# Editing a nanobody against a C40 family peptidase

The target is a C40 family peptidase from Alcaligenaceae.

Target sequence: MVTRQQLVDEARTWLDVPWRHLGRNRAGIDCVGLGVEVLKSLDLPWHDVPSYSSTPHAGLIAHIKQVCDPIKITDIQPGDVLVFRTAHYPFHVGMVSEKYGKLHVIHATAARRKVVEEPFAHELVGNVTHAFRIRGIE

Starting nanobody, numbered sequentially along the chain: EVQLVESGGGLVQAGGSLRLSCAASGSILSENDNRWYRQAPGKQRELVASINPVGTTYYVDSVKGRFTISRDNAENTLYLQMNSLKPEDTAVYYCWDHDSGGKNTRYWGQGTQVTVSS

The predicted pose of the binder on its target:
């Protein structure tokens, strides 16, 4: 059975991979792609969107709900999925991790042009709109 | 046909070191996601270390600081330097190569046994 640590470990194999819109491989990946590829690698149920604009659209939440259950933002733990607002839409995603006793987020972001792991603080905390737990984990 | 051939395993006393090698043919390791996995008797195969095409490495906590993954592009060979070995490190170690940018195919080596005696 897949554990929270296995989810985080798998996501961390993607660090520094370049960001690419609709990317789904080690040459480039985007925020949705990272989530999809982690689930695939661990043989968990996954759901992907075949195409979307370079900005997240309203359907993203519905796609996440196909493999995740909503949780309270106050209940987040490593391996959980966060949705963040961007300037005008509530759609960027990342996975919760823990480093040195503090929550972090692993995500592929156009702003940083790659997959990064950065503290869950300041602007990230203020921009969270939804939290989800992947089904089928321990 | 991709082939991965591990070598360098063996019997070593606790506190010792080993260097595992994985020579690849039919695949260019530096373009792919490369990993070492291990499987102890009666346990599931587990990730040990990874190196991705951009050269970023990752280690699971149980080996961090003791093991080093590296890749020699000229020799098309993946390495695992294992220092400060413990009996808990006893397992069959497998080389793994994933061409996620090409045919999206995962390849396994045959495995090499590492036995750490107390």
């Amino acid at each position: 059975m897949v554990t929270r640590q296995q989810l985080v470990d798998e996501a961390r194999t993607w660090l520094d991979v370049p960001w690419r819109h609709l990317g789904r491989n080690r040459a480039g990946i985007d925020c949705v792609g990272l989530g999809v590829e982690v689930l695939k690698s661990l043989d968990l149920p996954w759901h992907d969107v075949p195409s979307y604009s370079s900005t997240p659209h309203a359907g993203l939440i519905a796609h996440i709900k196909q493999v995740c259950d909503p949780i309270k933002i106050t209940d987040i733990q490593p391996g959980d999925v966060l949705v963040f607002r961007t300037a005008h839409y509530p759609f960027h995603v990342g996975m919760v991790s823990e480093k040195y006793g503090k929550l972090h987020v692993i995500h592929a972001t156009a702003a940083r042009r790659k997959v990064v792991e950065e503290p869950f603080a300041h602007e990230l905390v203020g921009n969270v709109t939804h939290a989800f737990r992947i089904r089928g984990i321990e | 046909e991709v082939q991965l051939v591990e070598s360098g395993g063996g019997l070593v006393q606790a506190g010792g070191s080993l260097r595992l090698s994985c020579a690849a043919s039919g695949s260019i390791l530096s373009e792919n996601d490369n990993r070492w996995y291990r499987q102890a008797p009666g346990k599931q195969r587990e990730l040990v270390a990874s190196i991705n095409p951009v050269g970023t490495t990752y280690y699971v906590d149980s080996v961090k600081g003791r093991f080093t993954i590296s890749r020699d592009n000229a020799e098309n060979t993946l390495y695992l330097q294992m220092n400060s070995l413990k009996p808990e490190d006893t397992a069959v170690y497998y080389c793994w190569d994933h061409d996620s940018g090409g045919k999206n195919t995962r390849y396994w080596g045959q495995g090499t046994q590492v036995t750490v005696s107390s």

All structures and outcomes here are computed predictions, and none has been checked by experiment.

## 1. R106L

Arg106, in the binder's CDR3, only grazes Ser41 on a target helix. What happens when leucine takes its place?

Predicted binding is weaker, and the starting design stays. The mutant has no reliable modelled pose, so contacts cannot explain the loss, though this peripheral site may prefer a long, charged side chain.

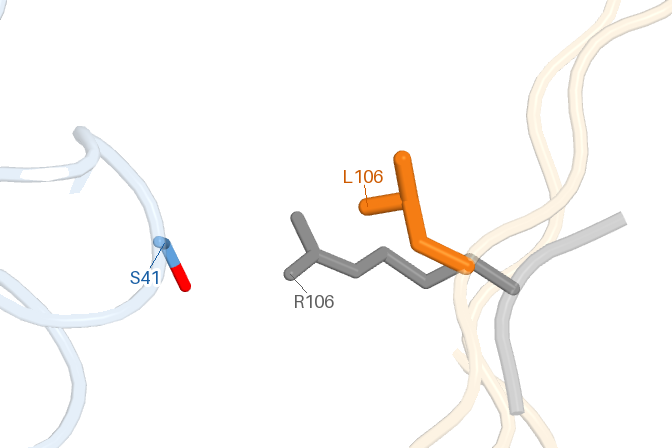
R106L beside target Ser41, with the old side chain in gray, the new one in orange and the target in blue. Throughout, dashed lines are the polar contacts of just the one model drawn; the text counts only contacts that most of the models share.

## 2. S50T

Ser50 in CDR2 rests against the target's helical Thr13. How does threonine fare here?

The edit is predicted to be deleterious and is dropped. No dependable pose emerges. Threonine keeps the hydroxyl but adds a methyl group, so space beside Thr13 may be tight.

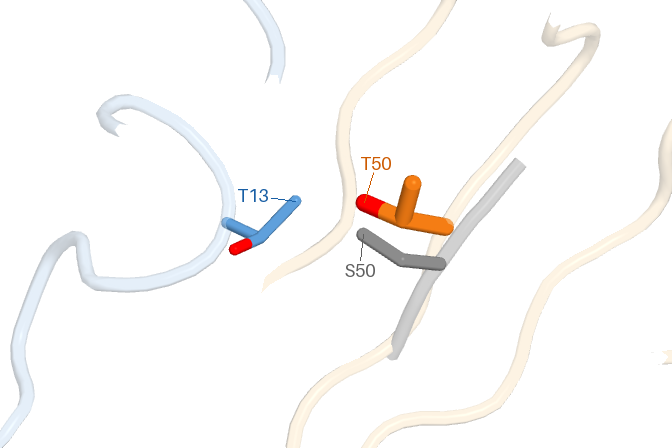
S50T next to target Thr13.

## 3. Y58R

Tyr58 in CDR2 hydrogen-bonds to target Asp9 and lies against both Asp9 and Arg12. What does arginine do in this position?

Predicted affinity falls sharply, so tyrosine stays. The mutant cannot be placed on the target with confidence. Although arginine could pair with Asp9, it gives up the ring's packing and may be repelled by Arg12.

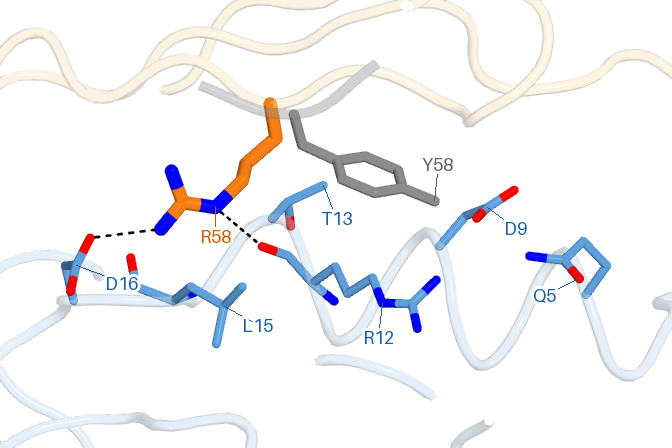
Y58R among target residues including Asp9, Arg12 and Thr13.

## 4. E31G

Glu31 in CDR1 makes no lasting contact with the target. Does replacing it with glycine matter?

Predicted binding is stronger, and E31G is carried forward. Gly31 makes no steady contact either, but binder Tyr58 gains a hydrogen bond to target Arg12. The effect is probably indirect, perhaps through a more flexible loop or the removal of a negative charge.

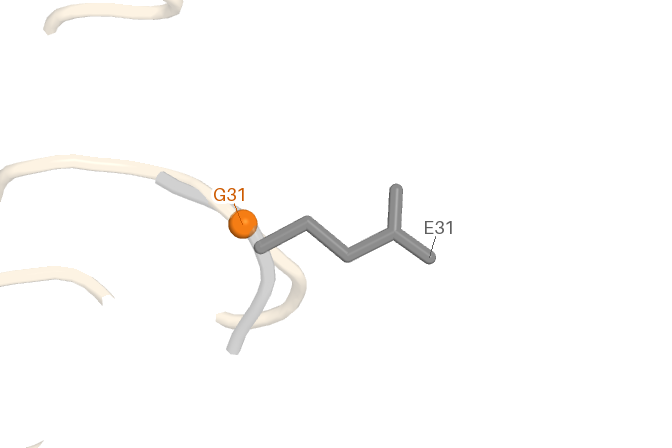
E31G, with no target residue near enough to be drawn.

## 5. R106K

In the best design so far, binder Arg106 brushes target Lys40 and Ser41. What follows from exchanging it for lysine?

Predicted affinity rises, and the edit is kept. Lys106 sits against Ser41, hydrogen-bonds to its backbone and forms a salt bridge with target Asp43, while binder Leu47 comes to rest on target Asp9. Unlike leucine, lysine preserves the positive charge, and its compact tip may fit more easily than arginine's broad one.

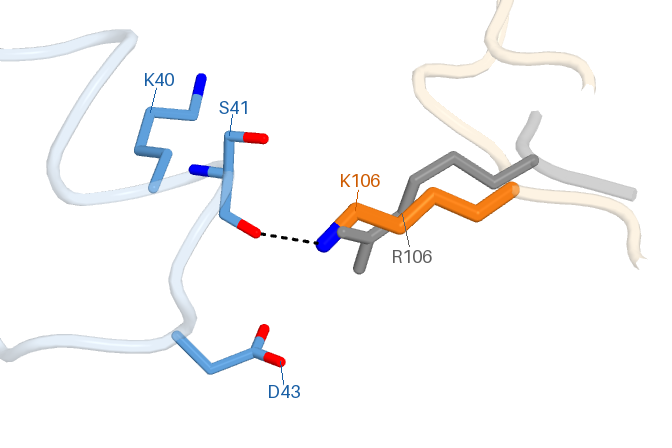
R106K with target Lys40, Ser41 and Asp43.

## 6. I28T

Ile28 in CDR1 has no consistent partner on the target. What is the effect of the smaller, more polar threonine?

It is expected to reduce affinity, so isoleucine remains. Thr28 also lacks a steady partner, leaving the result unexplained by contacts. Isoleucine may help hold the loop in shape.

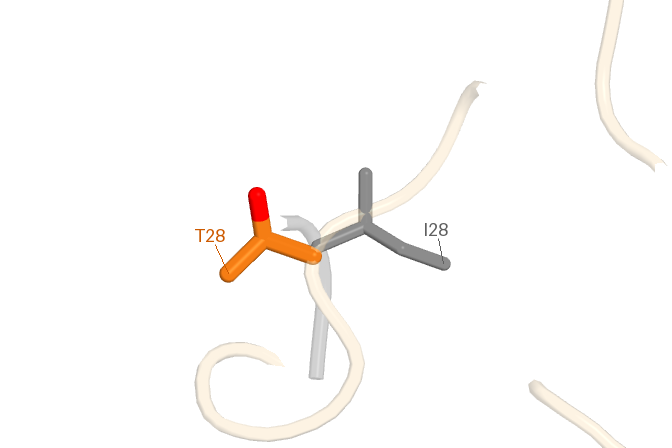
I28T, with no target residue within drawing distance.

## 7. Y58W

Binder Tyr58 now both touches and hydrogen-bonds to target Asp9 and Arg12. How does another aromatic residue, tryptophan, compare?

Predicted binding is much weaker than for the best design so far, and the mutant is set aside. Trp58 still lies against both residues, but the hydrogen bonds disappear, as does binder Leu47's contact with Asp9. Taken with Y58R, this suggests that the site favors tyrosine's particular pairing of ring and hydroxyl.

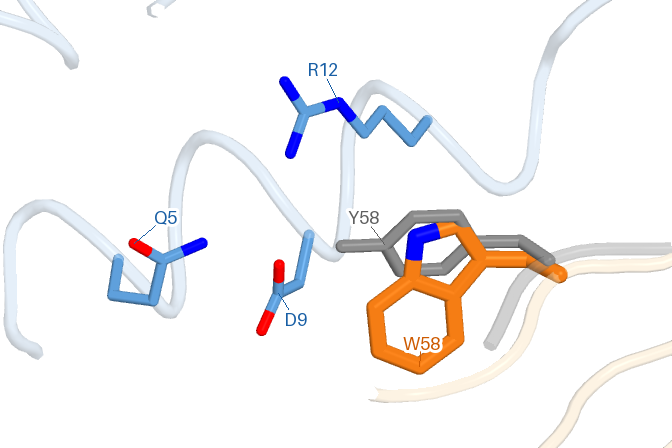
Y58W with target Gln5, Asp9 and Arg12.

## 8. P53S/G101L

Pro53 in CDR2 leans on target Arg26, and Gly101 in CDR3 just reaches Asn25 in the same target loop. What happens when they become serine and leucine?

Predicted binding is improved, and both edits join the best design so far. Ser53 keeps the contact with Arg26 and adds a hydrogen bond to its backbone, while Leu101 covers target Asn25 and Ala27. Elsewhere on the binder, Ser100 regains a hydrogen bond to the Arg26 backbone that it had at the start, Leu47 leaves target Asp9, and Lys106 loses its hold on target Ser41.

A fuller grip on the loop, through a new hydroxyl and more nonpolar surface, plausibly outweighs those losses. Neither edit can be credited alone.

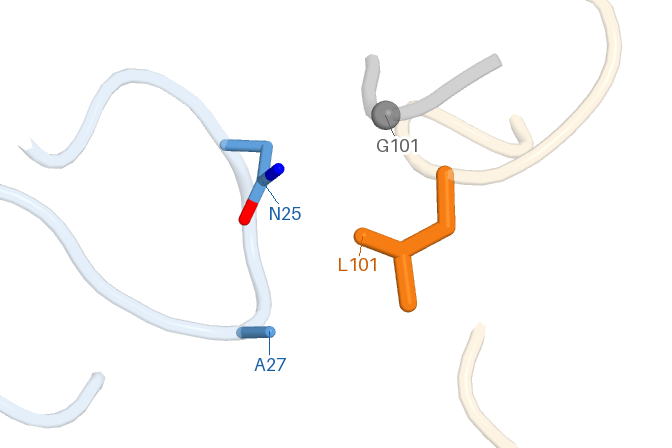
G101L with target Asn25 and Ala27.

## 9. S50N/N52W

In CDR2, Ser50 touches target Thr13, and Asn52 hydrogen-bonds to the backbone of target Thr13 and Leu15. What comes of enlarging both, to asparagine and tryptophan?

The pair is predicted to be strongly deleterious and is discarded. Asn50 still touches Thr13, but Trp52 trades the backbone bonds for packing against target Val17 and Arg26, and the binder shifts. Its Tyr58 and Lys106 pick up contacts, while its Arg35 loses Thr13 and its Asp33 no longer presses on Arg26. The bulky ring may force the move, although the two edits cannot be separated.

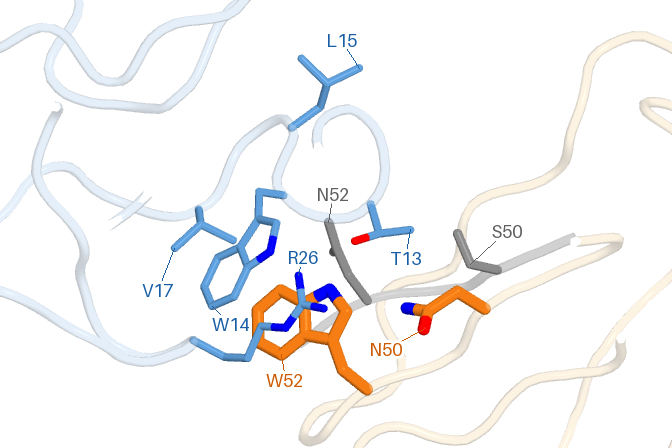
S50N/N52W near target Thr13, Leu15, Val17 and Arg26.

## 10. S100N

Ser100 in CDR3 lies against target Asn25 and Arg26 and hydrogen-bonds to the Arg26 backbone. How does asparagine perform there?

Predicted binding is essentially unchanged, and serine is retained. Asn100 makes the same contacts, suggesting that either small polar side chain can do the job.

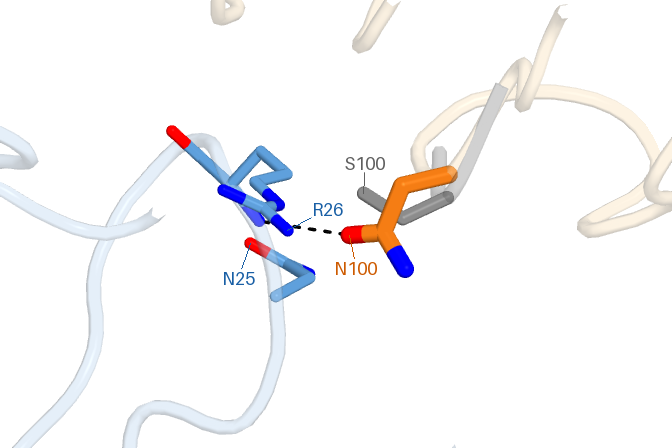
S100N beside target Asn25 and Arg26.

## 11. N52E

Binder Asn52 bonds to the backbone of Thr13 and Leu15, where a target helix gives way to a loop. What if it becomes glutamate?

Predicted affinity falls steeply, so asparagine stays. No trustworthy pose is found. Asparagine's amide can donate hydrogen bonds to backbone carbonyls, whereas the longer, negatively charged glutamate cannot. Losing those bonds could also account for the tryptophan-containing mutant.

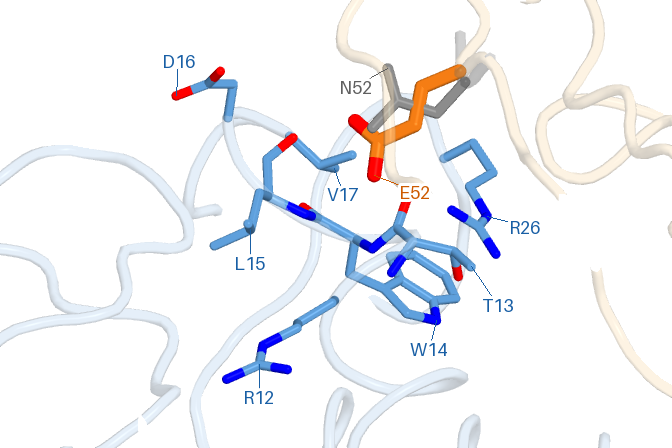
N52E laid onto the earlier design's pose, near target Thr13, Trp14 and Leu15.

## 12. R35T

Binder Arg35 forms a salt bridge with target Glu10 and both touches and hydrogen-bonds to Thr13, but it also sits near the target's like-charged Arg26. Which way does threonine tip the balance?

This edit is expected to reduce affinity greatly and is not kept. The mutant has no well-defined pose. Threonine is short and uncharged, so losing the links to the helix probably costs more than any relief from repulsion.

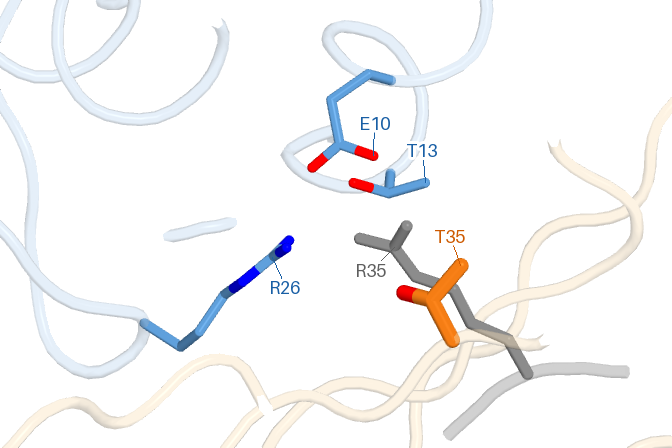
R35T with target Glu10, Thr13 and Arg26.

## 13. D33Q/K106W

Asp33 in CDR1 rests on target Arg26 and forms a salt bridge with it, while binder Lys106 now only skims target Lys40 and Ser41. What do glutamine and tryptophan bring?

Predicted binding is reduced, and neither edit is kept. Gln33 gives up Arg26 for a hydrogen bond to target Thr13, and Trp106 settles against Ser41. The lost salt bridge is a likely cause, but removing lysine's charge may contribute too.

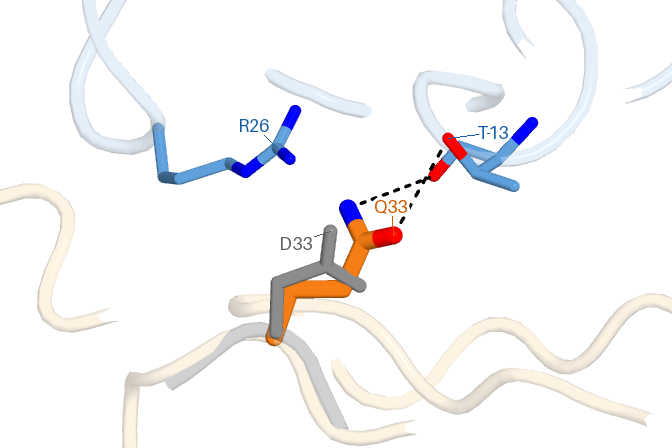
D33Q with target Thr13 and Arg26.

## 14. N52Y/Y58K

Binder Asn52 holds the backbone of target Thr13 and Leu15, and binder Tyr58 engages target Asp9 and Arg12. How does a mutant with tyrosine at 52 and lysine at 58 fare?

Its predicted binding is far weaker, so the best design so far stands. There is no reliable pose to inspect. Tyrosine may be too bulky at 52, and lysine lacks the ring and hydroxyl at 58. Either edit could be responsible.

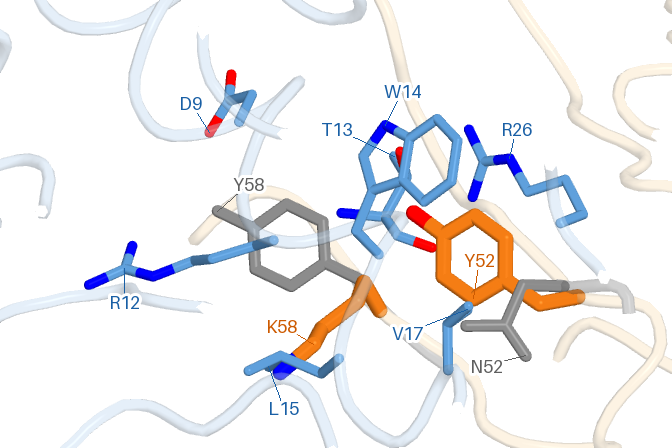
N52Y/Y58K laid onto the earlier design's pose, near target Asp9, Arg12, Thr13 and Leu15.

## 15. R35F/S100G

Binder Arg35 reaches target Glu10 and Thr13, while binder Ser100 meets target Asn25 and Arg26. What results from changing them to phenylalanine and glycine?

Predicted affinity falls by a wide margin, and both edits are dropped. The binder's placement is uncertain. Phenylalanine cannot form a salt bridge, which fits the result for R35T, though the loss of serine's hydroxyl may add to the cost.

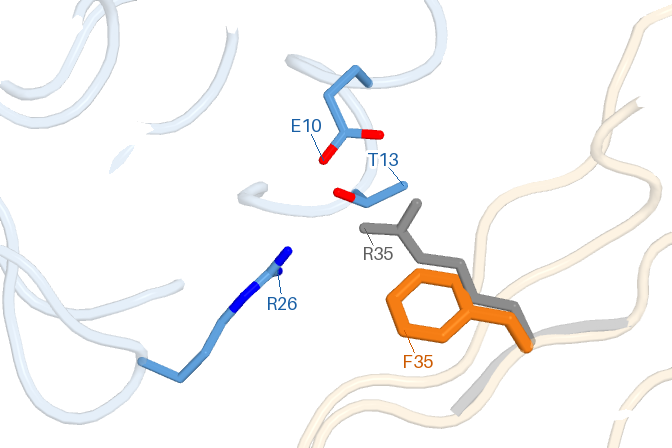
R35F laid onto the earlier design's pose, with target Glu10, Thr13 and Arg26.

## 16. S100D/K103R

In CDR3, Ser100 contacts target Asn25 and Arg26, whereas Lys103 has no steady partner. What do aspartate and arginine change?

Together they are predicted to be neutral, and they are not carried forward. Asp100 reproduces serine's packing and backbone hydrogen bond without adding a salt bridge to Arg26, and Arg103 finds no lasting contact. The preserved contacts probably explain the similar outcome.

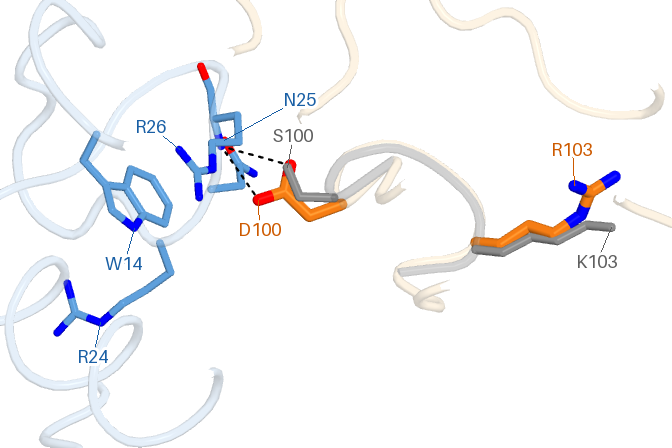
S100D/K103R with target Trp14, Arg24, Asn25 and Arg26.

## The best design and what the target favors

The best design overall carries E31G/P53S/G101L/R106K. Its predicted binding is much stronger than that of the starting nanobody, and its interface is modelled with confidence.

Final sequence: EVQLVESGGGLVQAGGSLRLSCAASGSILSGNDNRWYRQAPGKQRELVASINSVGTTYYVDSVKGRFTISRDNAENTLYLQMNSLKPEDTAVYYCWDHDSLGKNTKYWGQGTQVTVSS

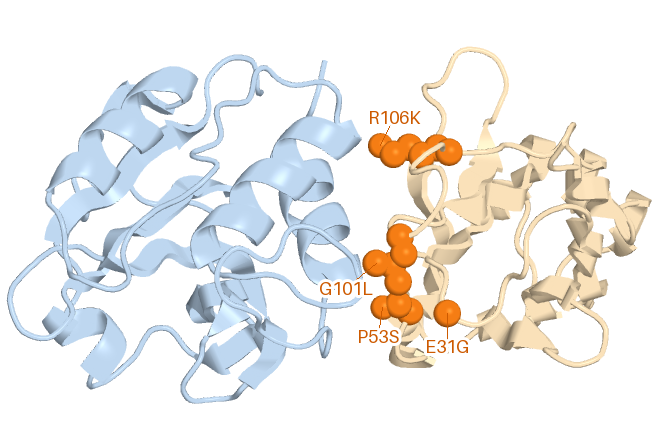
The final complex, with the target in pale blue, the binder in pale orange and side chains that differ from the start as orange spheres.

Along the target's stretch from Asp9 to Asp16, the predictions favor precisely placed polar groups. The binder's Arg35 supplies a long, positive side chain for Glu10 and Thr13, its Asn52 a small amide for the backbone, and its Tyr58 a ring and hydroxyl for Asp9 and Arg12. Serine is preferred to threonine at binder position 50. Binder Val54 and Thr56 also meet Asp16, but are untested.

At the target's loop from Asn25 to Ala27, the favored binder has an acidic Asp33 facing Arg26, Ser53 together with the nonpolar Leu101, and a small polar residue at 100, where serine, asparagine and aspartate all appear to serve. Away from these patches, the predictions prefer Gly31, Ile28 and Lys106 in the binder.

The edits to avoid are those that remove the binder's central hydrogen bonds and salt bridges or crowd the target's Thr13. Every mutant that alters Arg35, Asn52 or Tyr58 has far weaker predicted binding, even when the replacement offers more surface for packing.